# An antibody Fv against an Oscillochloridaceae transcriptional regulator

Target, a transcriptional regulator from Oscillochloridaceae: MQKTRLKLVTIITEAILEDRMVRELKQLGVRGYTVTGEVRGEGTRGLPTVDFDGQSVRIETLVGHELADQIMAYVAENYFADYAVIVYSLDAEVLRSEKYL

Starting Fv: VH: EVQLVESGGALVQPGRSLRLSCAASGFTFSESAMHWVRQAPGKGLEWVSGITSRSRYRGYADSVKGRFTISRDNAKNSLYLQVNSLRAEDTALYYCVKIRDGFDPDEDEDHDISYWGQGTLVTVSS VL: DIVMTQFPLSLPVTPGEPASISCRSSQSLPEVFGLNLVDWYLQKPGQSPQLLIYLGSNRYSGVPDRFSGSGSGTDFTLKISRVEAEDVGVYYCMQSYVLLTFGQGTRLEIK

In silico complex, binder last:
Amino acid sequence: MQKTRLKLVTIITEAILEDRMVRELKQLGVRGYTVTGEVRGEGTRGLPTVDFDGQSVRIETLVGHELADQIMAYVAENYFADYAVIVYSLDAEVLRSEKYL
Amino acid sequence: EVQLVESGGALVQPGRSLRLSCAASGFTFSESAMHWVRQAPGKGLEWVSGITSRSRYRGYADSVKGRFTISRDNAKNSLYLQVNSLRAEDTALYYCVKIRDGFDPDEDEDHDISYWGQGTLVTVSS
Amino acid sequence: DIVMTQFPLSLPVTPGEPASISCRSSQSLPEVFGLNLVDWYLQKPGQSPQLLIYLGSNRYSGVPDRFSGSGSGTDFTLKISRVEAEDVGVYYCMQSYVLLTFGQGTRLEIK
Repeated sequence: MQKTRLKLVTIITEAILEDRMVRELKQLGVRGYTVTGEVRGEGTRGLPTVDFDGQSVRIETLVGHELADQIMAYVAENYFADYAVIVYSLDAEVLRSEKYL
Repeated sequence: EVQLVESGGALVQPGRSLRLSCAASGFTFSESAMHWVRQAPGKGLEWVSGITSRSRYRGYADSVKGRFTISRDNAKNSLYLQVNSLRAEDTALYYCVKIRDGFDPDEDEDHDISYWGQGTLVTVSS
Repeated sequence: DIVMTQFPLSLPVTPGEPASISCRSSQSLPEVFGLNLVDWYLQKPGQSPQLLIYLGSNRYSGVPDRFSGSGSGTDFTLKISRVEAEDVGVYYCMQSYVLLTFGQGTRLEIK
């Protein structure tokens, strides 16, 4: 059983950005992702609990280290100033790594 | 080819309701955000409402908030706008708009543009 | 909301002369992949708006090269190097960074 080390990149963002963010991830080279709706939370720096409960989404993707850095830089450069967005990465091990490259 | 065909516009009295529909084809409807834009006779373009691909966000212009409801049925490739409590100022040609789904103009023009239907006319008159 | 302010609102032009239409956003629009999320449309009488320029400066297929778009930040411009009779109509700028908002329109007329 072979394991491959990748990064799990997670973006938590306003629901208004769901489709745009997914399109931008595809443009950066992401091959697969998952989206979880109705995410709630409170940030230490005044992240909006947007208009109503469940107005945030979580987008997750498993990618190589270089693409993970590109995604995080992209989100920081284009979204941090104007939107409530959180992006982070964690180390992950996967089987069948050909699906993610 | 992307096609958007609106229907449901009619002549109605103030206070009445209509349901506008937009049949979509030529793209993956379930992956696209959709919008309604209107144009009153002799006036400019006004964004009315928008909805994300999975309906997790629905937005409205202040002038229609509380009276209009946007929805979609991804199994039928259809976008809807329920227009209630109609007023004279709601008289307009209502367009269905597909927003762009790409950001690479080098090779992907078709993904980088927005598409518009021909519109459906709503006339509110006593 | 991001307000798009367009000027001039009326633009009479002698055929063969250049024309310039400006659009100013109420806030700076960041670039996405180096592209400005500003489009330009021409609406001829009785027709739906037709795309001229997308993503800041890219001409849509079939649009003559006398049309060009430019700008960044808060200031965006559509230029027509030599106006022709077929160019008459109302021009709209549109931003798609946050929802959709339109300029008021510029009516281009031949004088």

All structures and binding effects here are computed predictions, with no experimental measurement behind them.

## CDR-L3 and neighbouring loops

Step 1 makes the replacements H:R56->K, L:L37->F and L:Y97->F (H: and L: mark the heavy and light chains, target residues are unprefixed, and each chain is numbered sequentially). H:R56 forms a salt bridge with E18 and lies against G37, L:L37 grazes R20, and L:Y97 contacts R20, D82 and Y83, with a hydrogen bond to D82. Predicted affinity is much lower, and no reliable pose emerges. Losing arginine's reach or tyrosine's hydroxyl could be responsible.

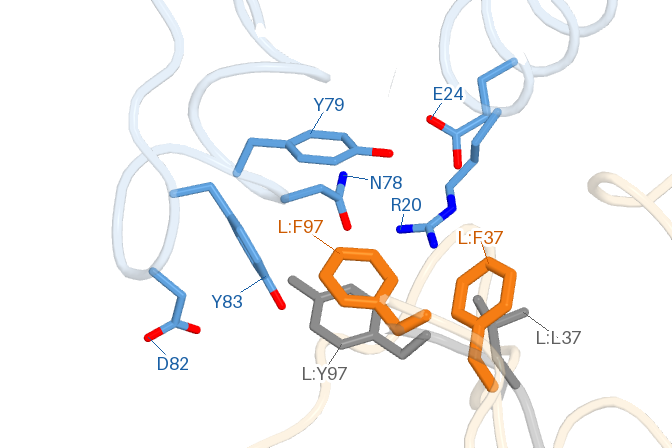
L:Y97->F and L:L37->F near R20, D82 and Y83, with old side chains gray, new ones orange and target residues blue. The close-ups each come from a single predicted structure, whose polar contacts are dashed; a bond that most other predictions lack is treated as absent in the text.

Step 2 tries H:F103->Y, L:P30->I and L:Y97->N on the starting sequence. H:F103 rests on R20, E24 and Q27, and L:P30 only brushes D82. The variant has lower predicted affinity and an uncertain placement. Asparagine may be too small to cover the surface under L:Y97.

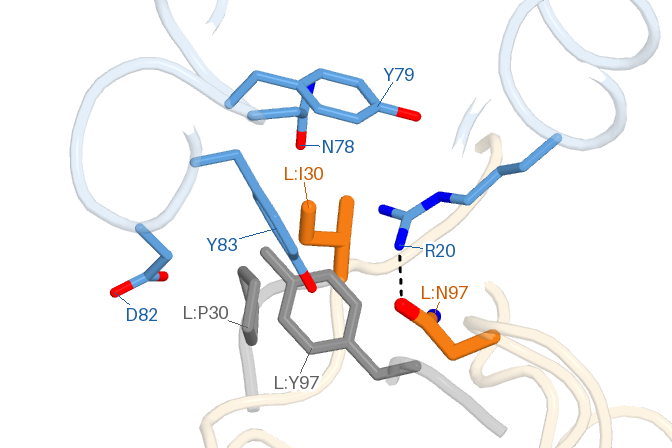
L:Y97->N and L:P30->I with R20, D82 and Y83.

Step 3 combines H:Y57->L, H:G102->S, L:F33->Y and L:Y97->E. H:Y57 covers A15 and I16, H:G102 skims Q27, and L:F33 sits against E24, Q27, L28 and Y74. Predicted affinity comes out far lower, without a dependable pose. Two aromatic rings are gone, and glutamate could repel D82.

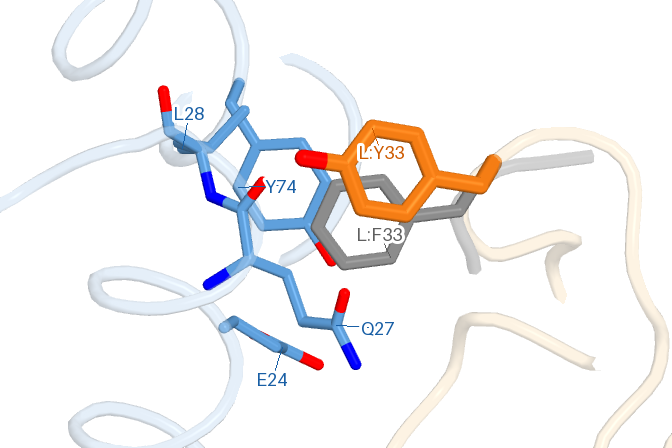
L:F33->Y, overlaid on the earlier pose, beside E24, Q27, L28 and Y74.

## The I16 patch and the helix bearing R23

Step 4 introduces H:Y57->F, L:V32->A and L:Y60->F. H:Y57 lies on A15 and I16, L:V32 touches E24, and L:Y60 has no lasting target contact. Predicted affinity is higher, and this becomes the parent sequence. H:F57 keeps both contacts, L:A32 meets Y74, H:R100 reaches R23, and H:D101 gains a salt bridge to R20, although some packing elsewhere is lost. Phenylalanine plausibly suits the nonpolar patch, but its contribution cannot be separated from the others.

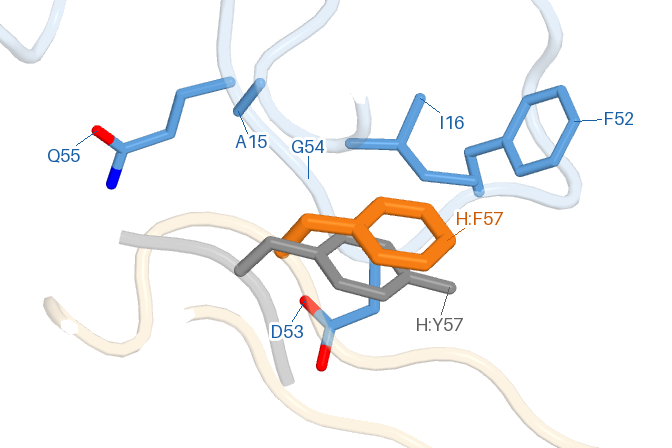
H:Y57->F beside A15 and I16.

In step 5 the replacements are H:A33->T, H:G102->E and L:L37->F. The old residues make only glancing contacts: H:A33 with D19, H:G102 with R20 and E24, and L:L37 with R20. The result is lower predicted affinity, even though H:T33 hydrogen-bonds to D19, H:E102 pairs with R23 and L:F37 packs against R20. A backbone hydrogen bond between H:D101 and R23 disappears, so the loop may depend on glycine's flexibility.

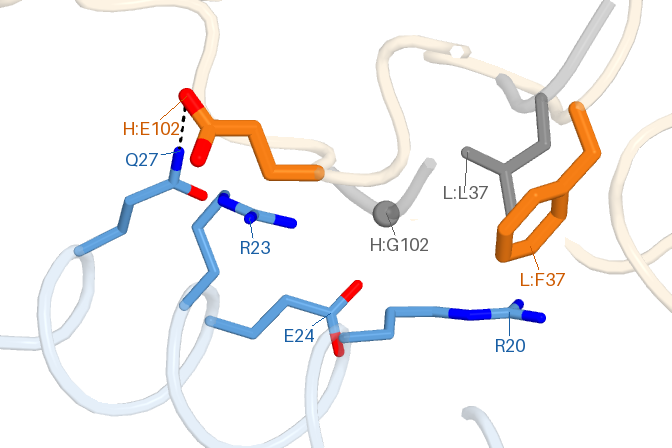
H:G102->E and L:L37->F with R20, R23, E24 and Q27.

Step 6 tests H:T52->I, H:G102->T, H:D104->E and L:L99->K. H:T52 and L:L99 both contact I16, H:G102 lies near R20 and E24, and H:D104 touches R23. Predicted affinity is much lower, and the complex cannot be modelled with confidence. Placing a charged lysine against I16 is one likely cost.

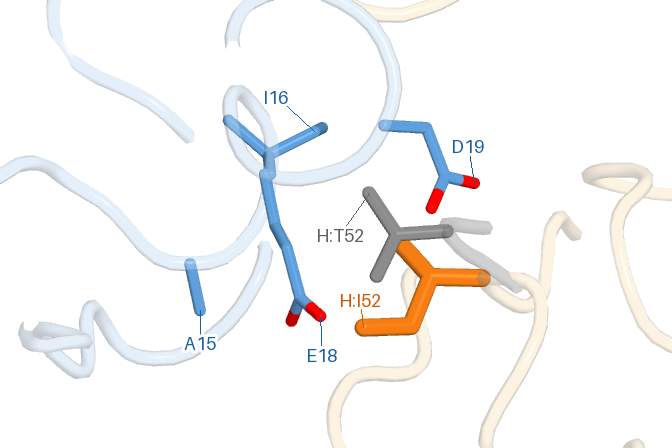
H:T52->I near A15, I16, E18 and D19.

Step 7 alters CDR-H3 with H:R100->E, H:G102->D and H:D104->Q. H:R100 and H:D104 both lean on R23, with the glycine between them hardly engaged. Predicted affinity is lower. Both new acids form salt bridges with R23, and H:Q104 bonds to Q27 through a backbone group. However, H:F103 leaves E24, and the H:D101 backbone bond is lost as in step 5. Extra charge pairs apparently fail to compensate for disturbing this loop.

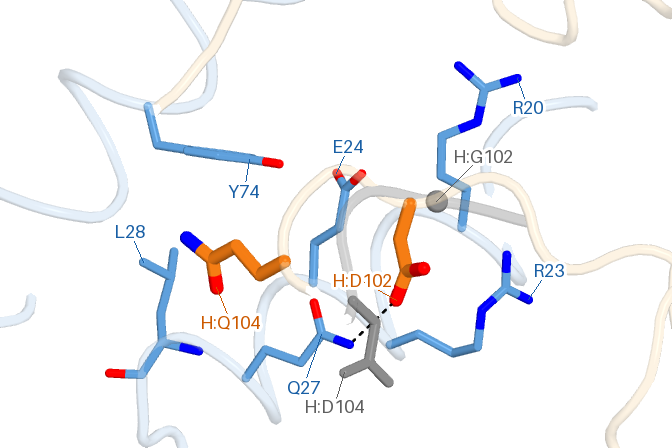
H:G102->D and H:D104->Q near R23, E24 and Q27.

## Around E18 and D19

Step 8 brings H:A33->K, H:S53->G and H:R100->K. H:A33 is at the edge of D19, H:S53 hydrogen-bonds to D19 through side chain and backbone, and H:R100 contacts R23. The variant is far lower in predicted affinity, with no settled pose. Glycine removes the serine hydroxyl, and lysine may crowd the same site.

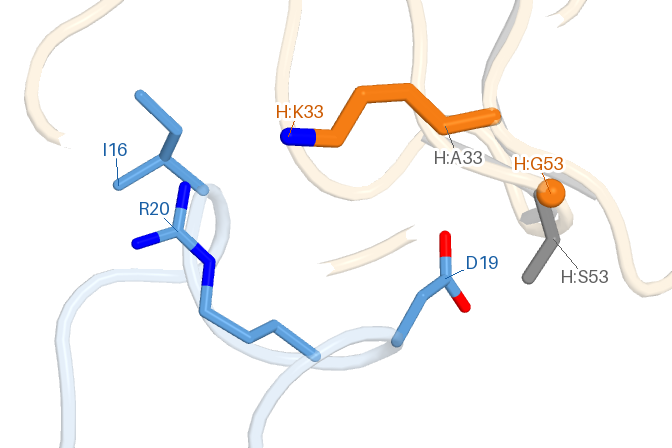
H:A33->K and H:S53->G, overlaid on the earlier pose, near I16, D19 and R20.

Step 9 applies H:S53->D, H:R56->L and L:V98->P, where the parent residues engage D19, E18 with G37, and Y83, respectively. Again predicted affinity is much lower and the pose unreliable. Adding an acid and removing a base probably works against the acidic E18 and D19.

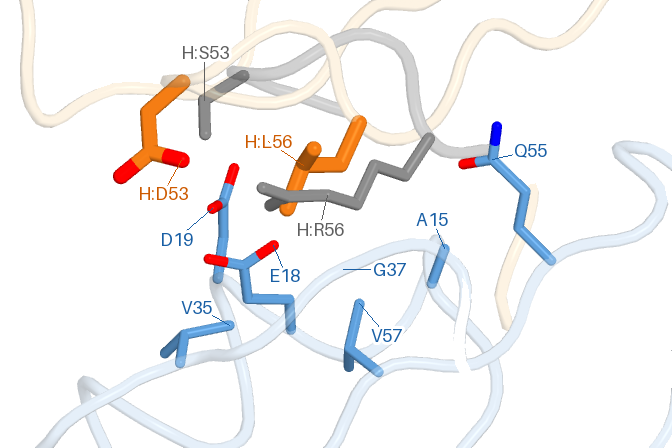
H:R56->L and H:S53->D with E18, D19 and G37.

## The rim and the CDR1 loops

Step 10 consists of H:R54->K, H:I99->A, H:S114->I and L:E31->Q. H:R54 just reaches E18 and L:E31 just reaches N78, while the other two have no persistent target contact. Higher predicted affinity makes this the parent sequence. The replaced positions stay peripheral, but H:E31 gains a salt bridge to K26 and a backbone hydrogen bond with R23, and H:A33 settles onto D19. The H:R100 contact with R23 and the H:D101 bridge to R20 vanish. The effect looks indirect, perhaps a reseating of the heavy-chain loops.

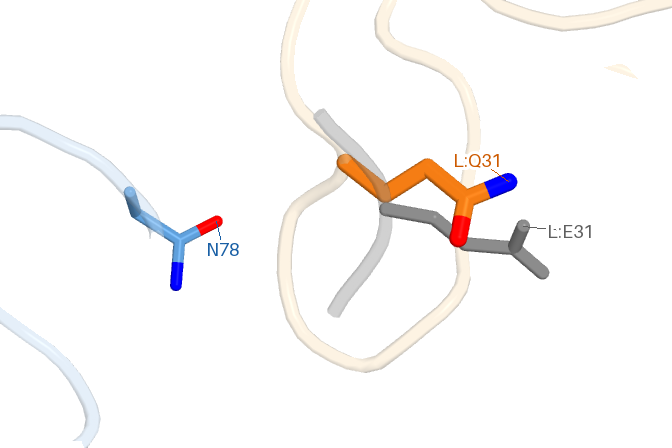
L:E31->Q beside N78.

Step 11 makes H:A33->L, L:P30->G and L:L35->Y. H:A33 rests on D19, L:P30 brushes N78 and D82, and L:L35 stays largely clear of the target. Predicted affinity is higher, so all three enter the parent sequence. H:L33 still packs on D19, L:F33 gains a backbone hydrogen bond with Y74, and L:Y97 packs against D82. Leucine may fill its space better, or glycine may let CDR-L1 relax.

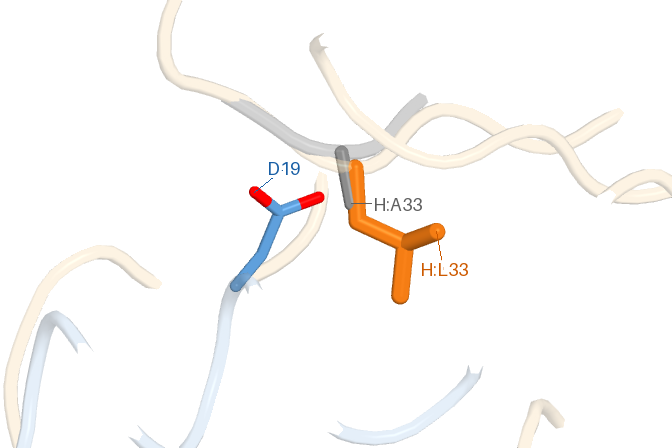
H:A33->L beside D19.

## The surface from R23 to D82

Step 12 tries H:D101->Y, L:Q31->N and L:Y97->R. H:D101 forms a salt bridge with R23, L:Q31 lightly touches Y74 and N78, and L:Y97 spans R20, D82 and Y83. Predicted affinity is far lower, leaving no trustworthy pose. Tyrosine cannot keep the salt bridge, and the new arginine may be repelled by R20 despite having D82 nearby.

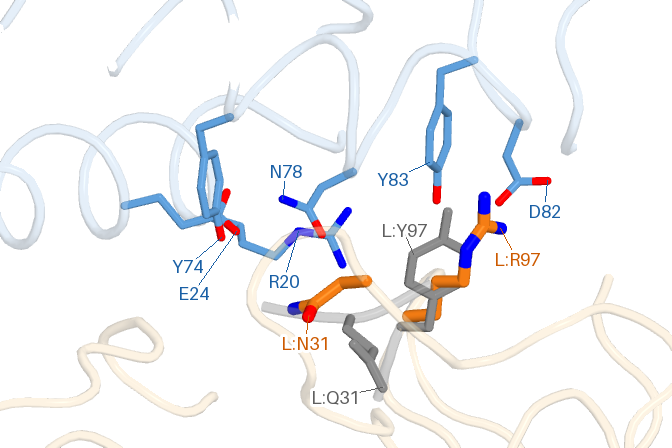
L:Y97->R and L:Q31->N, overlaid on the earlier pose, near R20, N78, D82 and Y83.

Step 13 combines H:E31->V, H:F103->E and L:Q27->H. H:E31 engages R23 and K26, H:F103 covers R20 and E24 and has a backbone bond with Q27, and L:Q27 grazes D82. Much lower predicted affinity follows. H:E103 now pairs with K26, H:D112 replaces H:D101 as the partner of R23, and L:H27 bonds to D82. H:V31 only skims D19, and the step 11 gains at Y74 and D82 are lost. The new polar contacts seem a poor substitute for the original arrangement.

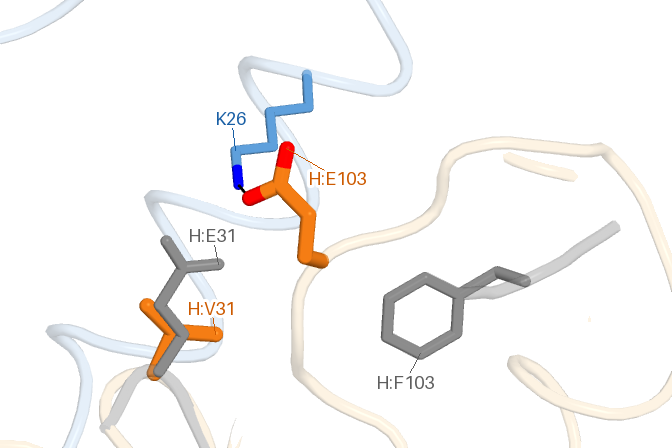
H:F103->E and H:E31->V with K26, the old binder overlaid on the new pose.

## CDR-H2 and the region from A15 to G37

Step 14 introduces H:S32->E, H:L33->Y, H:R56->E and H:F57->L. H:S32 borders D19 and R23, H:L33 contacts D19, H:R56 pairs with E18, and H:F57 covers A15 and I16. Predicted affinity is much lower and the binding mode unresolved. Reversing the charge opposite E18 is a plausible cause.

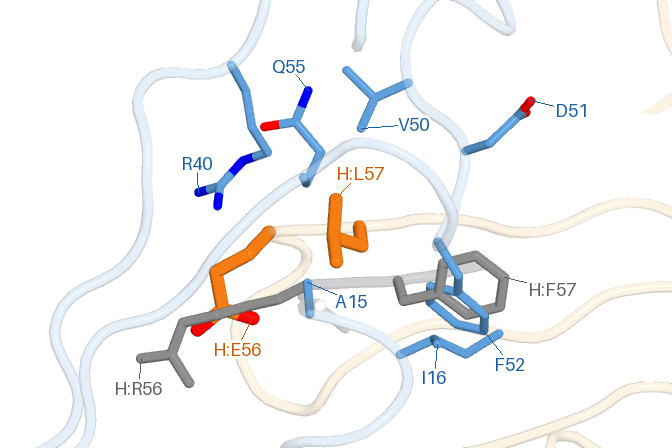
H:F57->L and H:R56->E with A15, I16 and F52.

Step 15 tests H:R56->K, H:F57->Y and H:R58->Y. The first two positions face E18 and I16, while H:R58 makes no steady contact. Predicted affinity is far lower, with no convincing pose. Tyrosine at H:57 was compatible with the starting complex, so suspicion falls more on the other replacements, particularly the lysine shared with step 1.

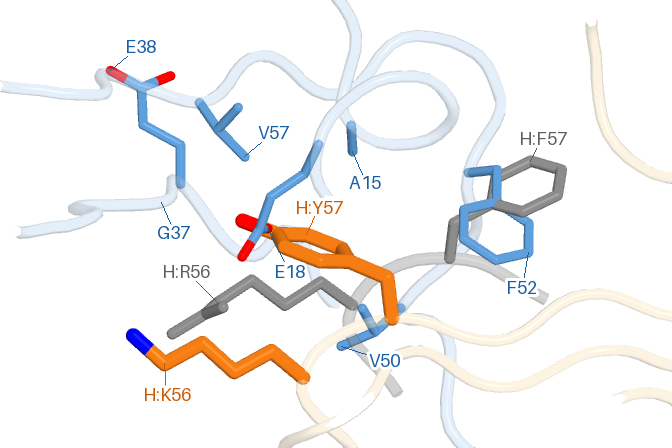
H:F57->Y and H:R56->K near A15, E18 and G37.

Step 16 applies H:R56->S, H:R58->L and L:F33->V. Besides the two CDR-H2 arginines, of which only H:R56 holds the target, this replaces the ring against E24, Q27, L28 and Y74. The variant shows much lower predicted affinity and no definite placement. Serine and valine are probably too short to preserve those contacts.

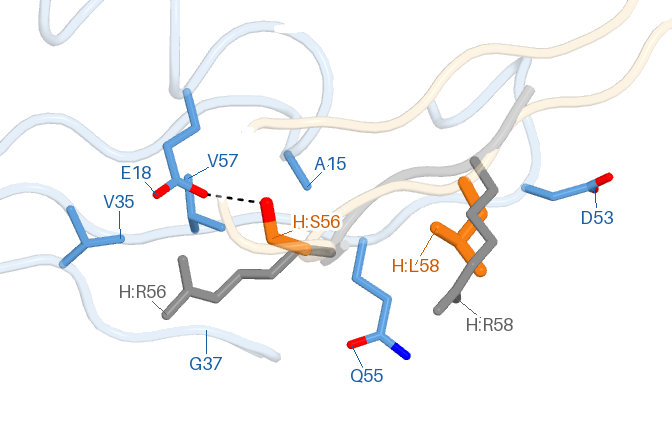
H:R56->S and H:R58->L near E18, V35 and G37.

Step 17 makes H:F57->W, L:A32->H and L:S96->Q. H:F57 lies on A15 and I16, L:A32 brushes E24 and Y74, and L:S96 brushes R20. Predicted affinity is much lower. H:W57 additionally reaches F52, L:H32 hydrogen-bonds to E24 and Y74, and L:Q96 gains a backbone bond with R20. Meanwhile H:E31 loses R23, H:L33 loses D19 and H:R56 loses G37, suggesting that the added bulk displaces the heavy chain.

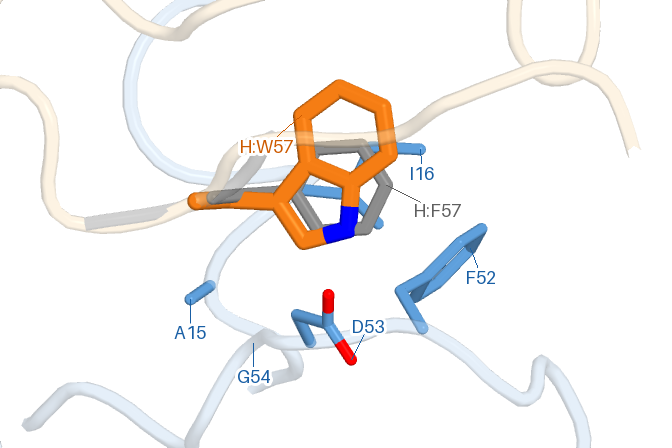
H:F57->W beside A15, I16 and F52.

## What this target wants

The best design is the step 11 sequence, which carries the replacements from steps 4, 10 and 11. It has a confidently modelled interface and much higher predicted affinity than the start.

Final Fv: VH: EVQLVESGGALVQPGRSLRLSCAASGFTFSESLMHWVRQAPGKGLEWVSGITSKSRFRGYADSVKGRFTISRDNAKNSLYLQVNSLRAEDTALYYCVKARDGFDPDEDEDHDIIYWGQGTLVTVSS VL: DIVMTQFPLSLPVTPGEPASISCRSSQSLGQAFGYNLVDWYLQKPGQSPQLLIYLGSNRFSGVPDRFSGSGSGTDFTLKISRVEAEDVGVYYCMQSYVLLTFGQGTRLEIK

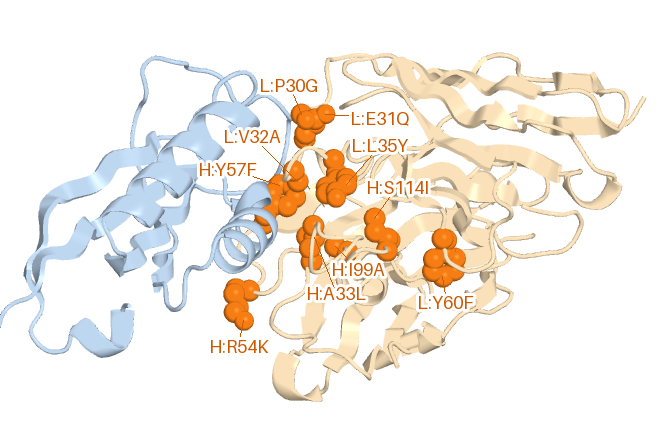
The final complex, with the target pale blue, the binder pale orange and side chains differing from the start as orange spheres.

Because replacements always come in groups, individual preferences are inferences. The predictions favor arginine at H:56 for E18, a small hydrogen-bond donor at H:53 for D19, and acids at H:31 and H:101 for K26 and R23. Around A15 and I16 they favor H:F57, H:T52 and the nonpolar L:L99, with H:L33 against neighbouring D19. Aromatic rings carry the rest: H:F103 on R20 and E24, L:F33 on L28 and Y74, and L:Y97, with its hydroxyl, across R20, D82 and Y83. L:V98 adds packing on Y83.

The predictions argue against replacing H:R56, L:Y97 or H:G102, against acids facing E18 and D19, and against bulk or extra salt bridges that displace existing contacts. They favor keeping the central contacts and adjusting the residues around them.